# Side-chain swaps in an antibody against a DUF6894 protein

The target is a DUF6894 domain-containing protein: MPRFFFHIRTRDGQLLKDPEGQECANLQVVEDDAMASAKEILAEGLLAGKPLLTGNSFEIFDERDVLVLEFPFSRAAEKPGARP

The starting antibody Fv, with heavy (H:) and light (L:) chains each numbered sequentially, is: VH: EVQLVQSGAEVKKPGESLKISCKGSGYIFYAYSIGWVRQMPGKGLEWMGIIFQLDDDIRYSPSFQGQVTISADKSITTAYLQWSSLKASDTAMYYCARIRFGGNKIKDYWGQGTLVTVSS VL: DIVMTQTPLSSPVTLGQPASISCRSSQSLVNSNGNTMLSWLQQRPGQPPRLLIYKVSNRASGVPDRFSGSGAGTDFTLKISRVEAEDVGVYYCMQLVQMPFTFGGGTKVEIK

Predicted structure:
């Protein structure tokens, strides 16, 4: 299964590299995982008083070090679907 | 599989330094906070402090402020708890944890613990 | 610091019977977002703690529905509807509303 690296571009421009990566069957799974992860990170941040985490993004690379998806955390902050 | 694996048990003498580790795997380690919890023998749980890794915000319980140092090395997905000068009263089990503050269907993750024994 | 007081200290229970654990906080656990930040943890013998209940009444992932939480203000309750052998351990309430985060003193649940 292909491996993808979910690096985080911080609000201030630093790139935090994912040294482990994740196996995903395809780019749809990559995007679904990015959304789920971003929602978890933002929820922790809001409860800890850190609303500016929405300024971060995933920069997701494949094993050839090619950027395949850029996912702004702000996409996970959209109101619909955040509630049971 | 999400795991937090802590360094092994330590036997030390008063006045010695110590740095114990908590290595995370199976998730984007630096994206989440890591907390440290002390459990003295036969006693309950005590909050020591937490590191929020995305912005390097470290918050200590007042009882532990100046007594320990919390840090992380994101390049090797490892958090640390460190003493410059151990006391016999530091004898305890120490846990690292990915503490969850909310959300839906959440799960926390805890290391297996590191037993620290400080005796003359 | 917010003081968390648990009762009882020990709860010996016949297998299959209910258990009830109380936790009282010295002040409100409602944060600036209106959430009540009270969690319950379980520590089985020889194991690290694990989350059972968050925000008073929400079960963590994988926690059986025989565990339930309730309460408001400063008074909270954890209930186990039918105690099983695997439920033996120490239970802690924990507040996450302000630093330092604090735990109750623990309640030991055991089979008599």
């Amino acid at each position: 299964m292909p491996r993808f690296f979910f690096h985080i571009r911080t609000r201030d421009g630093q790139l935090l590299k994912d040294p482990e990566g994740q196996e995903c069957a395809n780019l749809q799974v990559v995007e679904d995982d990015a959304m789920a992860s971003a929602k978890e990170i933002l929820a922790e941040g809001l409860l800890a008083g850190k609303p500016l985490l929405t300024g971060n993004s995933f920069e997701i690379f494949d094993e050839r070090d090619v950027l395949v998806l850029e996912f702004p955390f702000s996409r996970a902050a959209e109101k619909p679907g955040a509630r049971p | 599989e999400v795991q937090l694996v802590q360094s092994g048990a330590e036997v030390k003498k008063p006045g010695e330094s110590l740095k114990i580790s908590c290595k995370g795997s199976g998730y984007i380690f630096y994206a989440y906070s890591i907390g440290w919890v002390r459990q003295m023998p036969g006693k309950g749980l005590e909050w020591m402090g937490i590191i929020f890794q995305l912005d390097d915000d470290i918050r200590y319980s007042p009882s532990f402020q100046g007594q320990v140092t919390i840090s992380a090395d994101k390049s090797i997905t490892t958090a640390y708890l460190q003493w410059s000068s151990l006391k016999a009263s530091d004898t305890a089990m120490y846990y690292c944890a990915r503490i969850r503050f909310g959300g839906n269907k959440i799960k926390d993750y805890w290391g297996q613990g590191t037993l620290v024994t400080v005796s003359s | 610091d917010i003081v968390m007081t648990q009762t009882p200290l020990s709860s010996p229970v016949t297998l299959g019977q209910p258990a009830s654990i109380s936790c009282r906080s010295s002040q409100s656990l409602v944060n600036s977002n209106g959430n009540t930040m009270l969690s319950w943890l379980q520590q089985r013998p020889g194991q690290p703690p694990r989350l059972l209940i968050y925000k008073v009444s929400n079960r963590a992932s994988g926690v059986p529905d025989r565990f339930s939480g309730s309460g408001a203000g400063t008074d909270f309750t954890l209930k186990i509807s039918r105690v099983e052998a695997e439920d033996v351990g120490v239970y802690y309430c924990m507040q996450l509303v302000q630093m330092p985060f604090t735990f109750g003193g623990g309640t030991k649940v055991e089979i008599k």

Every structure and every effect on binding described here is a computer prediction, not a measurement.

1. What does H:R59I do in CDR-H2? The predicted effect is negative. H:R59 sits near the target's K50 (target residues carry no prefix), putting two positive charges close together. Isoleucine removes that apparent repulsion but only grazes A48. The contacts do not explain the drop, though the smaller side chain may fill the space less well. The starting design remains the current lead.

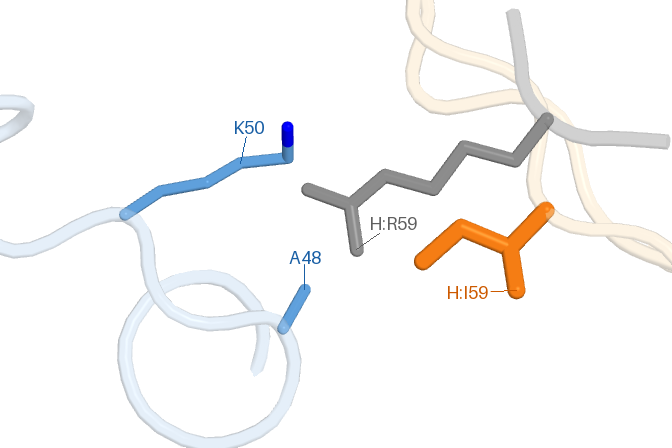
H:R59I beside target A48 and K50, with the old side chain in gray, the new one in orange and target residues in blue. Throughout, dashed lines are the polar contacts of just the one model drawn; some don't hold up in repeat predictions, and the text doesn't count them.

2. How does a charge reversal in CDR-H3, H:K105E, fare? Predicted affinity falls sharply. The lysine has no consistent contact with the target, while the glutamate forms a salt bridge with R3 and a hydrogen bond to the backbone of E23. These contacts belong to a different binding pose, however, so they probably come at the expense of a better overall fit. The lysine stays.

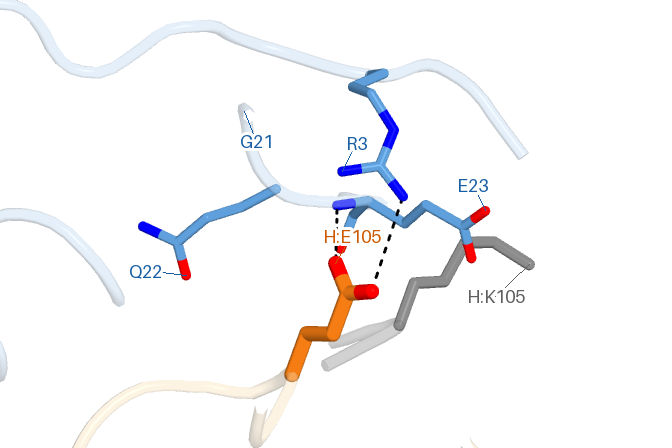
H:K105E near target R3, G21, Q22 and E23, with the old binder laid onto the new pose.

3. What about H:I99T, also in CDR-H3? This mutant ranks lower and is set aside. Both isoleucine and the smaller, more polar threonine merely brush E44, but over in CDR-H2, H:L54 loses its hydrophobic contact with L53. The effect may be indirect, with the isoleucine helping to hold the binding loops in place.

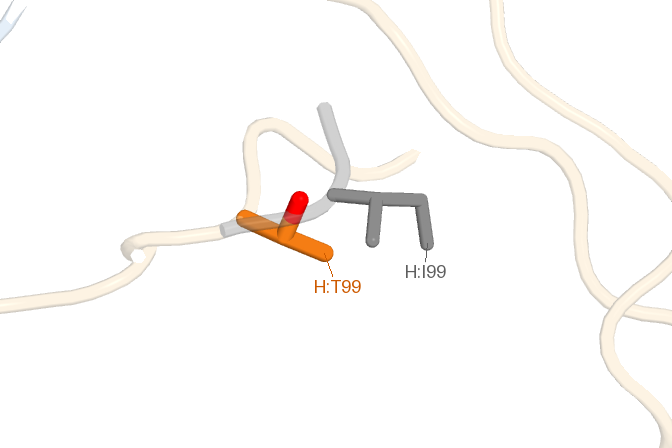
H:I99T, with no target residue close enough to be drawn.

4. What happens when H:F52L replaces an aromatic ring in CDR-H2? Predicted binding is reduced. Phenylalanine lies against A48 and K50, whereas leucine touches E44 and A48. Elsewhere, H:Y30 loses its hydrogen bond to the D18 backbone, H:Y32 parts from I41, and H:L54 parts from L53. Leucine is hydrophobic too, so the size and flat shape of the ring are probably what count. The current lead is unchanged.

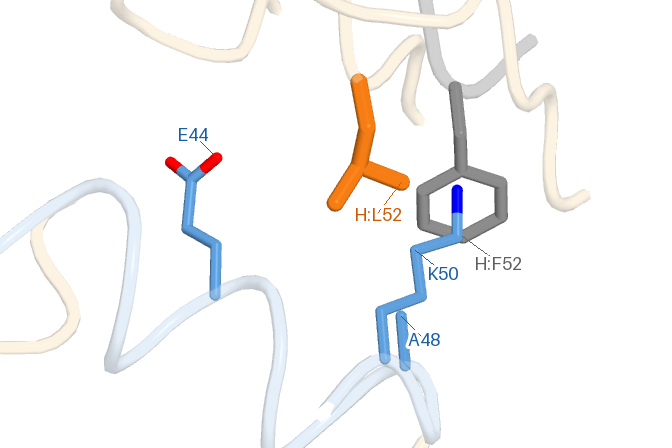
H:F52L with target E44, A48 and K50.

5. Does shortening a CDR-H3 side chain with H:R100S matter? The swap is expected to help, and this mutant becomes the current lead. Neither residue does more than skim E40. The visible changes lie elsewhere: H:Y30 trades a hydrogen bond to the D18 backbone for one to the I8 backbone, H:Y32 loses its bond to E40, and H:L54 leaves L53. These shifts do not clearly account for the gain, but shedding a bulky arginine may let the loops settle more comfortably.

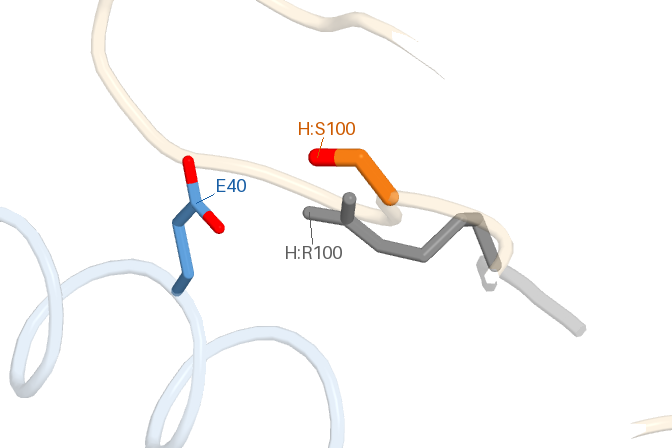
H:R100S next to target E40.

6. How does H:F52I compare with the current lead? It ranks lower, so the phenylalanine is kept. In the current lead, this CDR-H2 ring spans E44, A48 and K50, while isoleucine reaches only K50. The backbone of H:S33 also loses its hydrogen bond to E44, and framework residue H:T77 slips off P19. Together with the leucine mutant, this suggests that a branched aliphatic side chain cannot cover the patch as a broad ring does.

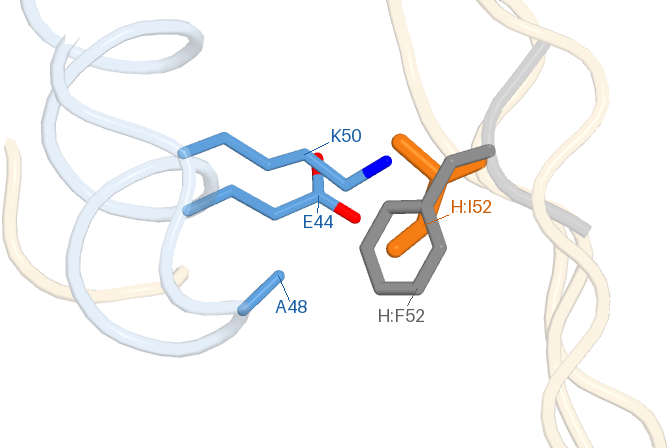
H:F52I with target E44, A48 and K50.

7. What comes of pairing H:Y32H in CDR-H1 with L:M99Y in CDR-L3? Predicted affinity rises, and both swaps join the current lead. Histidine keeps the tyrosine's hydrogen bond to S37 and its contacts with E40 and I41, and now nestles against S37 as well. Farther along the same target helix, the new light-chain tyrosine rests on L47 and A48, which methionine hardly reaches. H:T77 loses contact with P19. A compact polar ring and better cover for a hydrophobic patch are both plausible benefits, but neither swap is tested alone, so neither can take the credit.

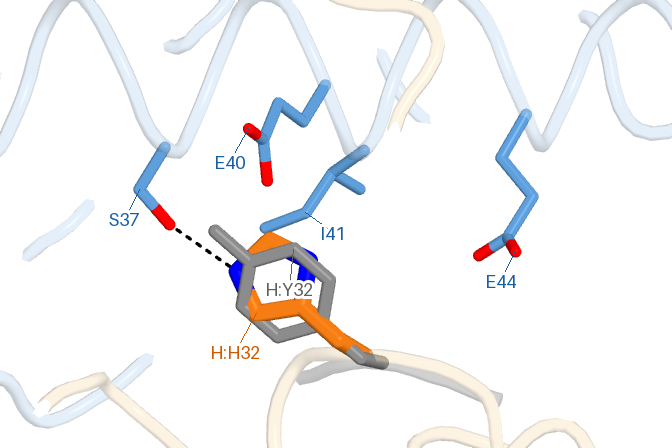
H:Y32H among target S37, E40, I41 and E44.

8. Does a longer amide in CDR-L1, L:N33Q, make a difference? Predicted binding is essentially unchanged. Asparagine hydrogen-bonds to the backbone of P84, at the end of the target sequence. Glutamine instead leans on L46, while H:F101 picks up a contact with A43. The exchange of a polar bond for some packing appears to be about even, and the current lead keeps its asparagine.

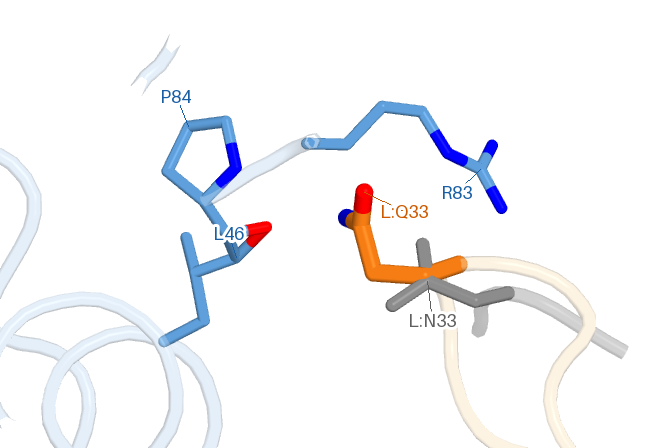
L:N33Q with target L46, R83 and P84.

9. What is the effect of H:Y30H in CDR-H1? The mutant ranks about level with the current lead and is not carried forward. Tyrosine hydrogen-bonds to the backbone at F6, I8 and L16, and lies against I8, L16 and D18. Histidine preserves that packing but bonds only to F6, and H:T77 regains P19. The bonds to I8 and L16 therefore seem to contribute little.

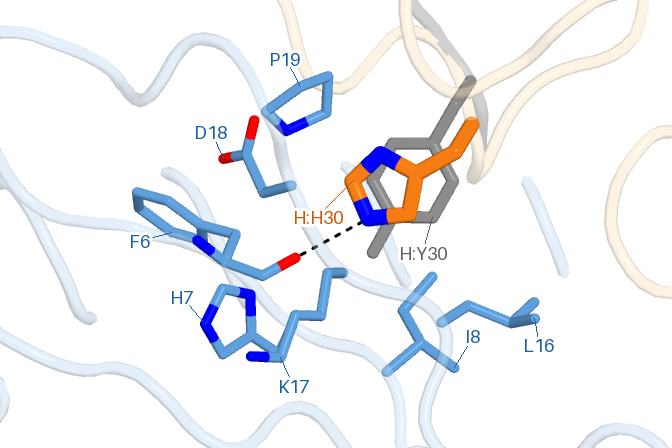
H:Y30H surrounded by target F6, H7, I8, L16, K17, D18 and P19.

10. And H:I28F, in the same loop? This swap is expected to hurt. Isoleucine fits against the aromatic pair F6 and F58. Phenylalanine keeps F6 but gives up F58 for the polar Q22, D33 and S37. The backbone of H:Y27 loses its hydrogen bond to Q22, although that of H:G103 gains one to E40. The ring is probably too large for the hydrophobic spot and spills into less suitable surroundings, so isoleucine stays.

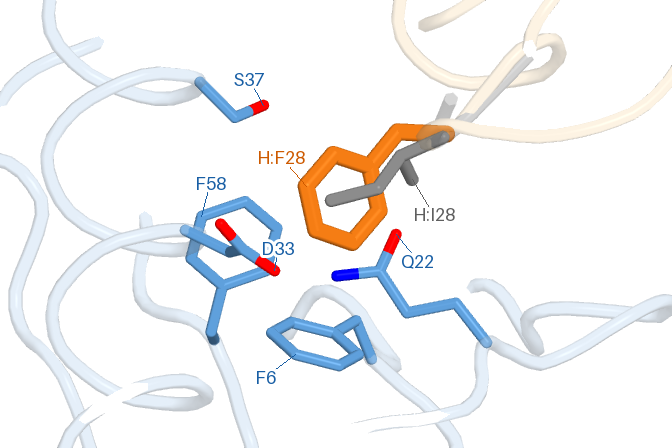
H:I28F with target F6, Q22, D33, S37 and F58.

11. Where does H:Y30I, an aliphatic swap in CDR-H1, land? Predicted binding is improved, making this the current lead. Isoleucine cannot form the tyrosine's hydrogen bonds to the target backbone, but it holds on to I8, L16 and D18 and adds K17. H:T77 returns to P19, and L:M37 comes up against P84. As the histidine mutant hints, those bonds appear dispensable, perhaps because water can satisfy the same backbone groups. A close nonpolar fit against I8 and L16 seems to be worth more.

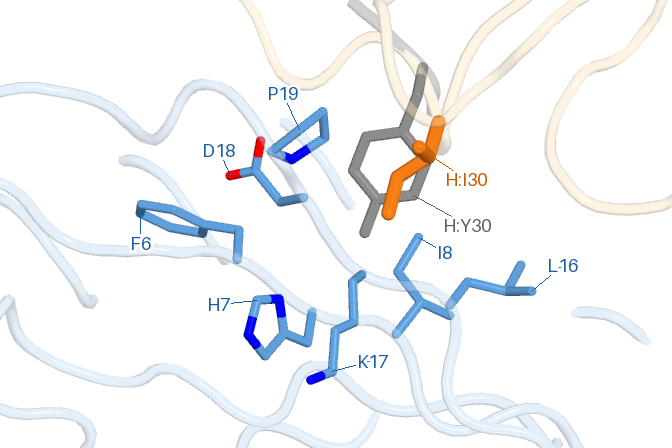
H:Y30I surrounded by target F6, H7, I8, L16, K17, D18 and P19.

12. What does L:F101L do in CDR-L3? The predicted effect is roughly neutral. Phenylalanine sits against L47, which leucine only brushes. H:F101 gains A43, but it and L:M37 both leave P84, and L:N31 loses its hydrogen bond to the P84 backbone. This ring seems less important than H:F52, and the contacts with the target's tail look expendable. The current lead stands.

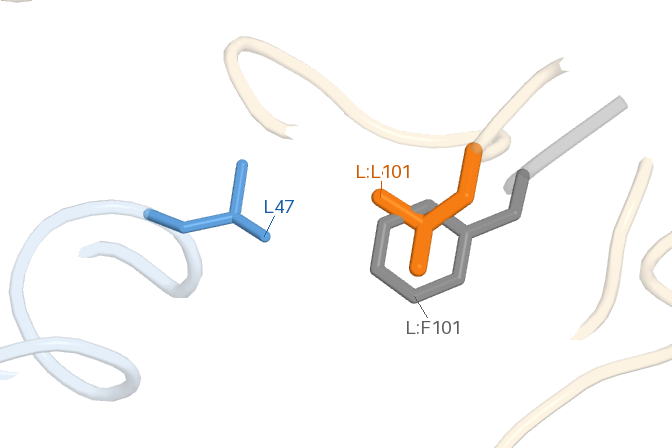
L:F101L beside target L47.

13. How does a large aromatic in CDR-H2, H:R59W, perform? Predicted affinity holds about steady. In the current lead, arginine lies along A48 and hydrogen-bonds to its backbone, still near the like charge of K50. Tryptophan keeps the packing and drops both the bond and the charge. H:L54 regains L53, while H:D57 loses its packing with K50 and H:F101 with E44. Since isoleucine ranks lower here and tryptophan does not, reach may matter more than charge, though the two are tested in different backgrounds. Arginine is retained.

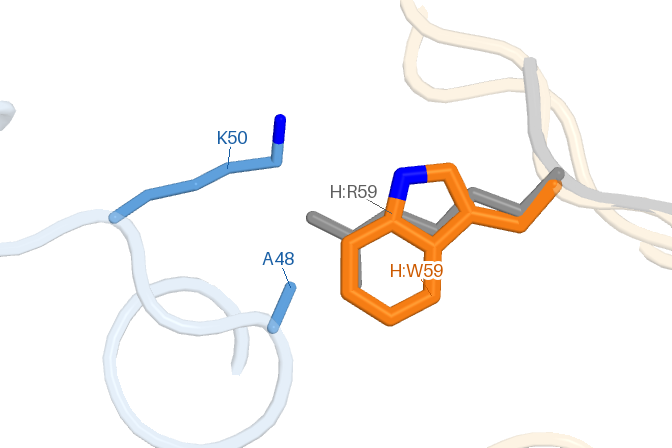
H:R59W beside target A48 and K50.

14. Does adding a negative charge to CDR-L1 with L:N33D change things? Predicted binding stays much the same, and the swap is not adopted. The asparagine now rests against R83, so a salt bridge might seem within reach, yet aspartate finds no stable partner. H:F101 comes away from E44 and P84, and L:N31 loses its bond to the P84 backbone. Again the tail seems to count for little, possibly because it is flexible.

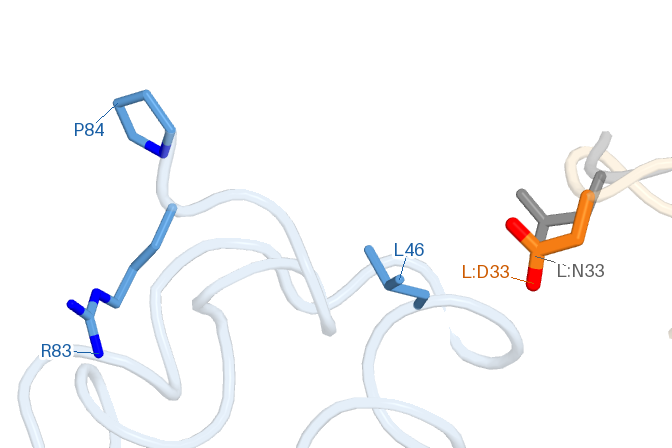
L:N33D with target L46, R83 and P84.

15. What follows from H:G103D in CDR-H3? The mutant ranks about the same, leaving the current lead in place. Glycine makes only glancing contact with A82 and R83, and aspartate does likewise with K39 and G81, forming no salt bridge. H:L54 recovers L53 without any evident benefit. This position probably lies at the rim of the interface, where a charged side chain can stay in water.

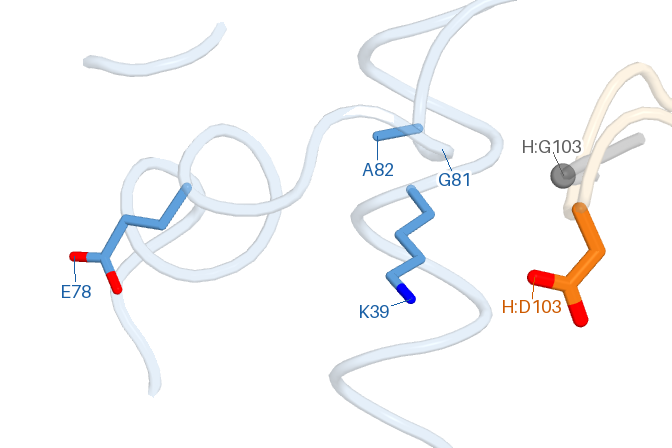
H:G103D near target K39, E78, G81 and A82.

The best design overall carries H:Y30I, H:Y32H, H:R100S and L:M99Y. It ranks far higher than the start, and its interface is predicted with confidence: VH: EVQLVQSGAEVKKPGESLKISCKGSGYIFIAHSIGWVRQMPGKGLEWMGIIFQLDDDIRYSPSFQGQVTISADKSITTAYLQWSSLKASDTAMYYCARISFGGNKIKDYWGQGTLVTVSS VL: DIVMTQTPLSSPVTLGQPASISCRSSQSLVNSNGNTMLSWLQQRPGQPPRLLIYKVSNRASGVPDRFSGSGAGTDFTLKISRVEAEDVGVYYCMQLVQYPFTFGGGTKVEIK

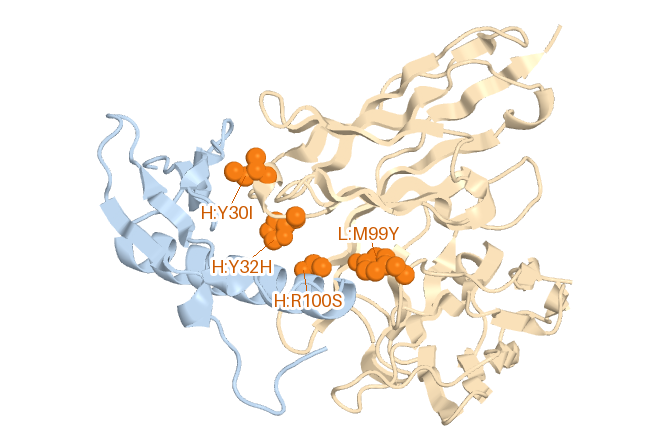
The whole final complex, with the target in pale blue, the binder in pale orange and the side chains that differ from the start as orange spheres.

The predictions favor a binder that meets the target's hydrophobic strand residues with branched, nonpolar side chains from CDR-H1: H:I28 against F6 and F58, and H:I30 against I8 and L16. Along the polar part of the target helix, they favor compact hydrogen-bonding residues, with H:H32 at S37, H:S100 at E40 and H:S33 at E44, beside a salt bridge from H:R98 to E40. Toward the end of that helix, rings fit well, with H:F52 across E44, A48 and K50, and L:Y99 over L47 and A48. Nearby, H:D55 and H:D57 pair with K50, and a long or large side chain in place at H:R59 reaches A48. The salt bridges and H:S33 are modelled contacts that no swap tests, and H:H32 and L:Y99 are supported only as a pair.

The predictions argue against replacing H:F52 with a branched aliphatic residue, enlarging H:I28 to a ring, shrinking H:R59 to isoleucine, turning H:I99 into threonine or keeping arginine in place of H:S100. They weigh heavily against reversing the charge of H:K105. Swaps facing the target's tail leave predicted binding about where it is, so the fit against the helix and strands appears to matter most.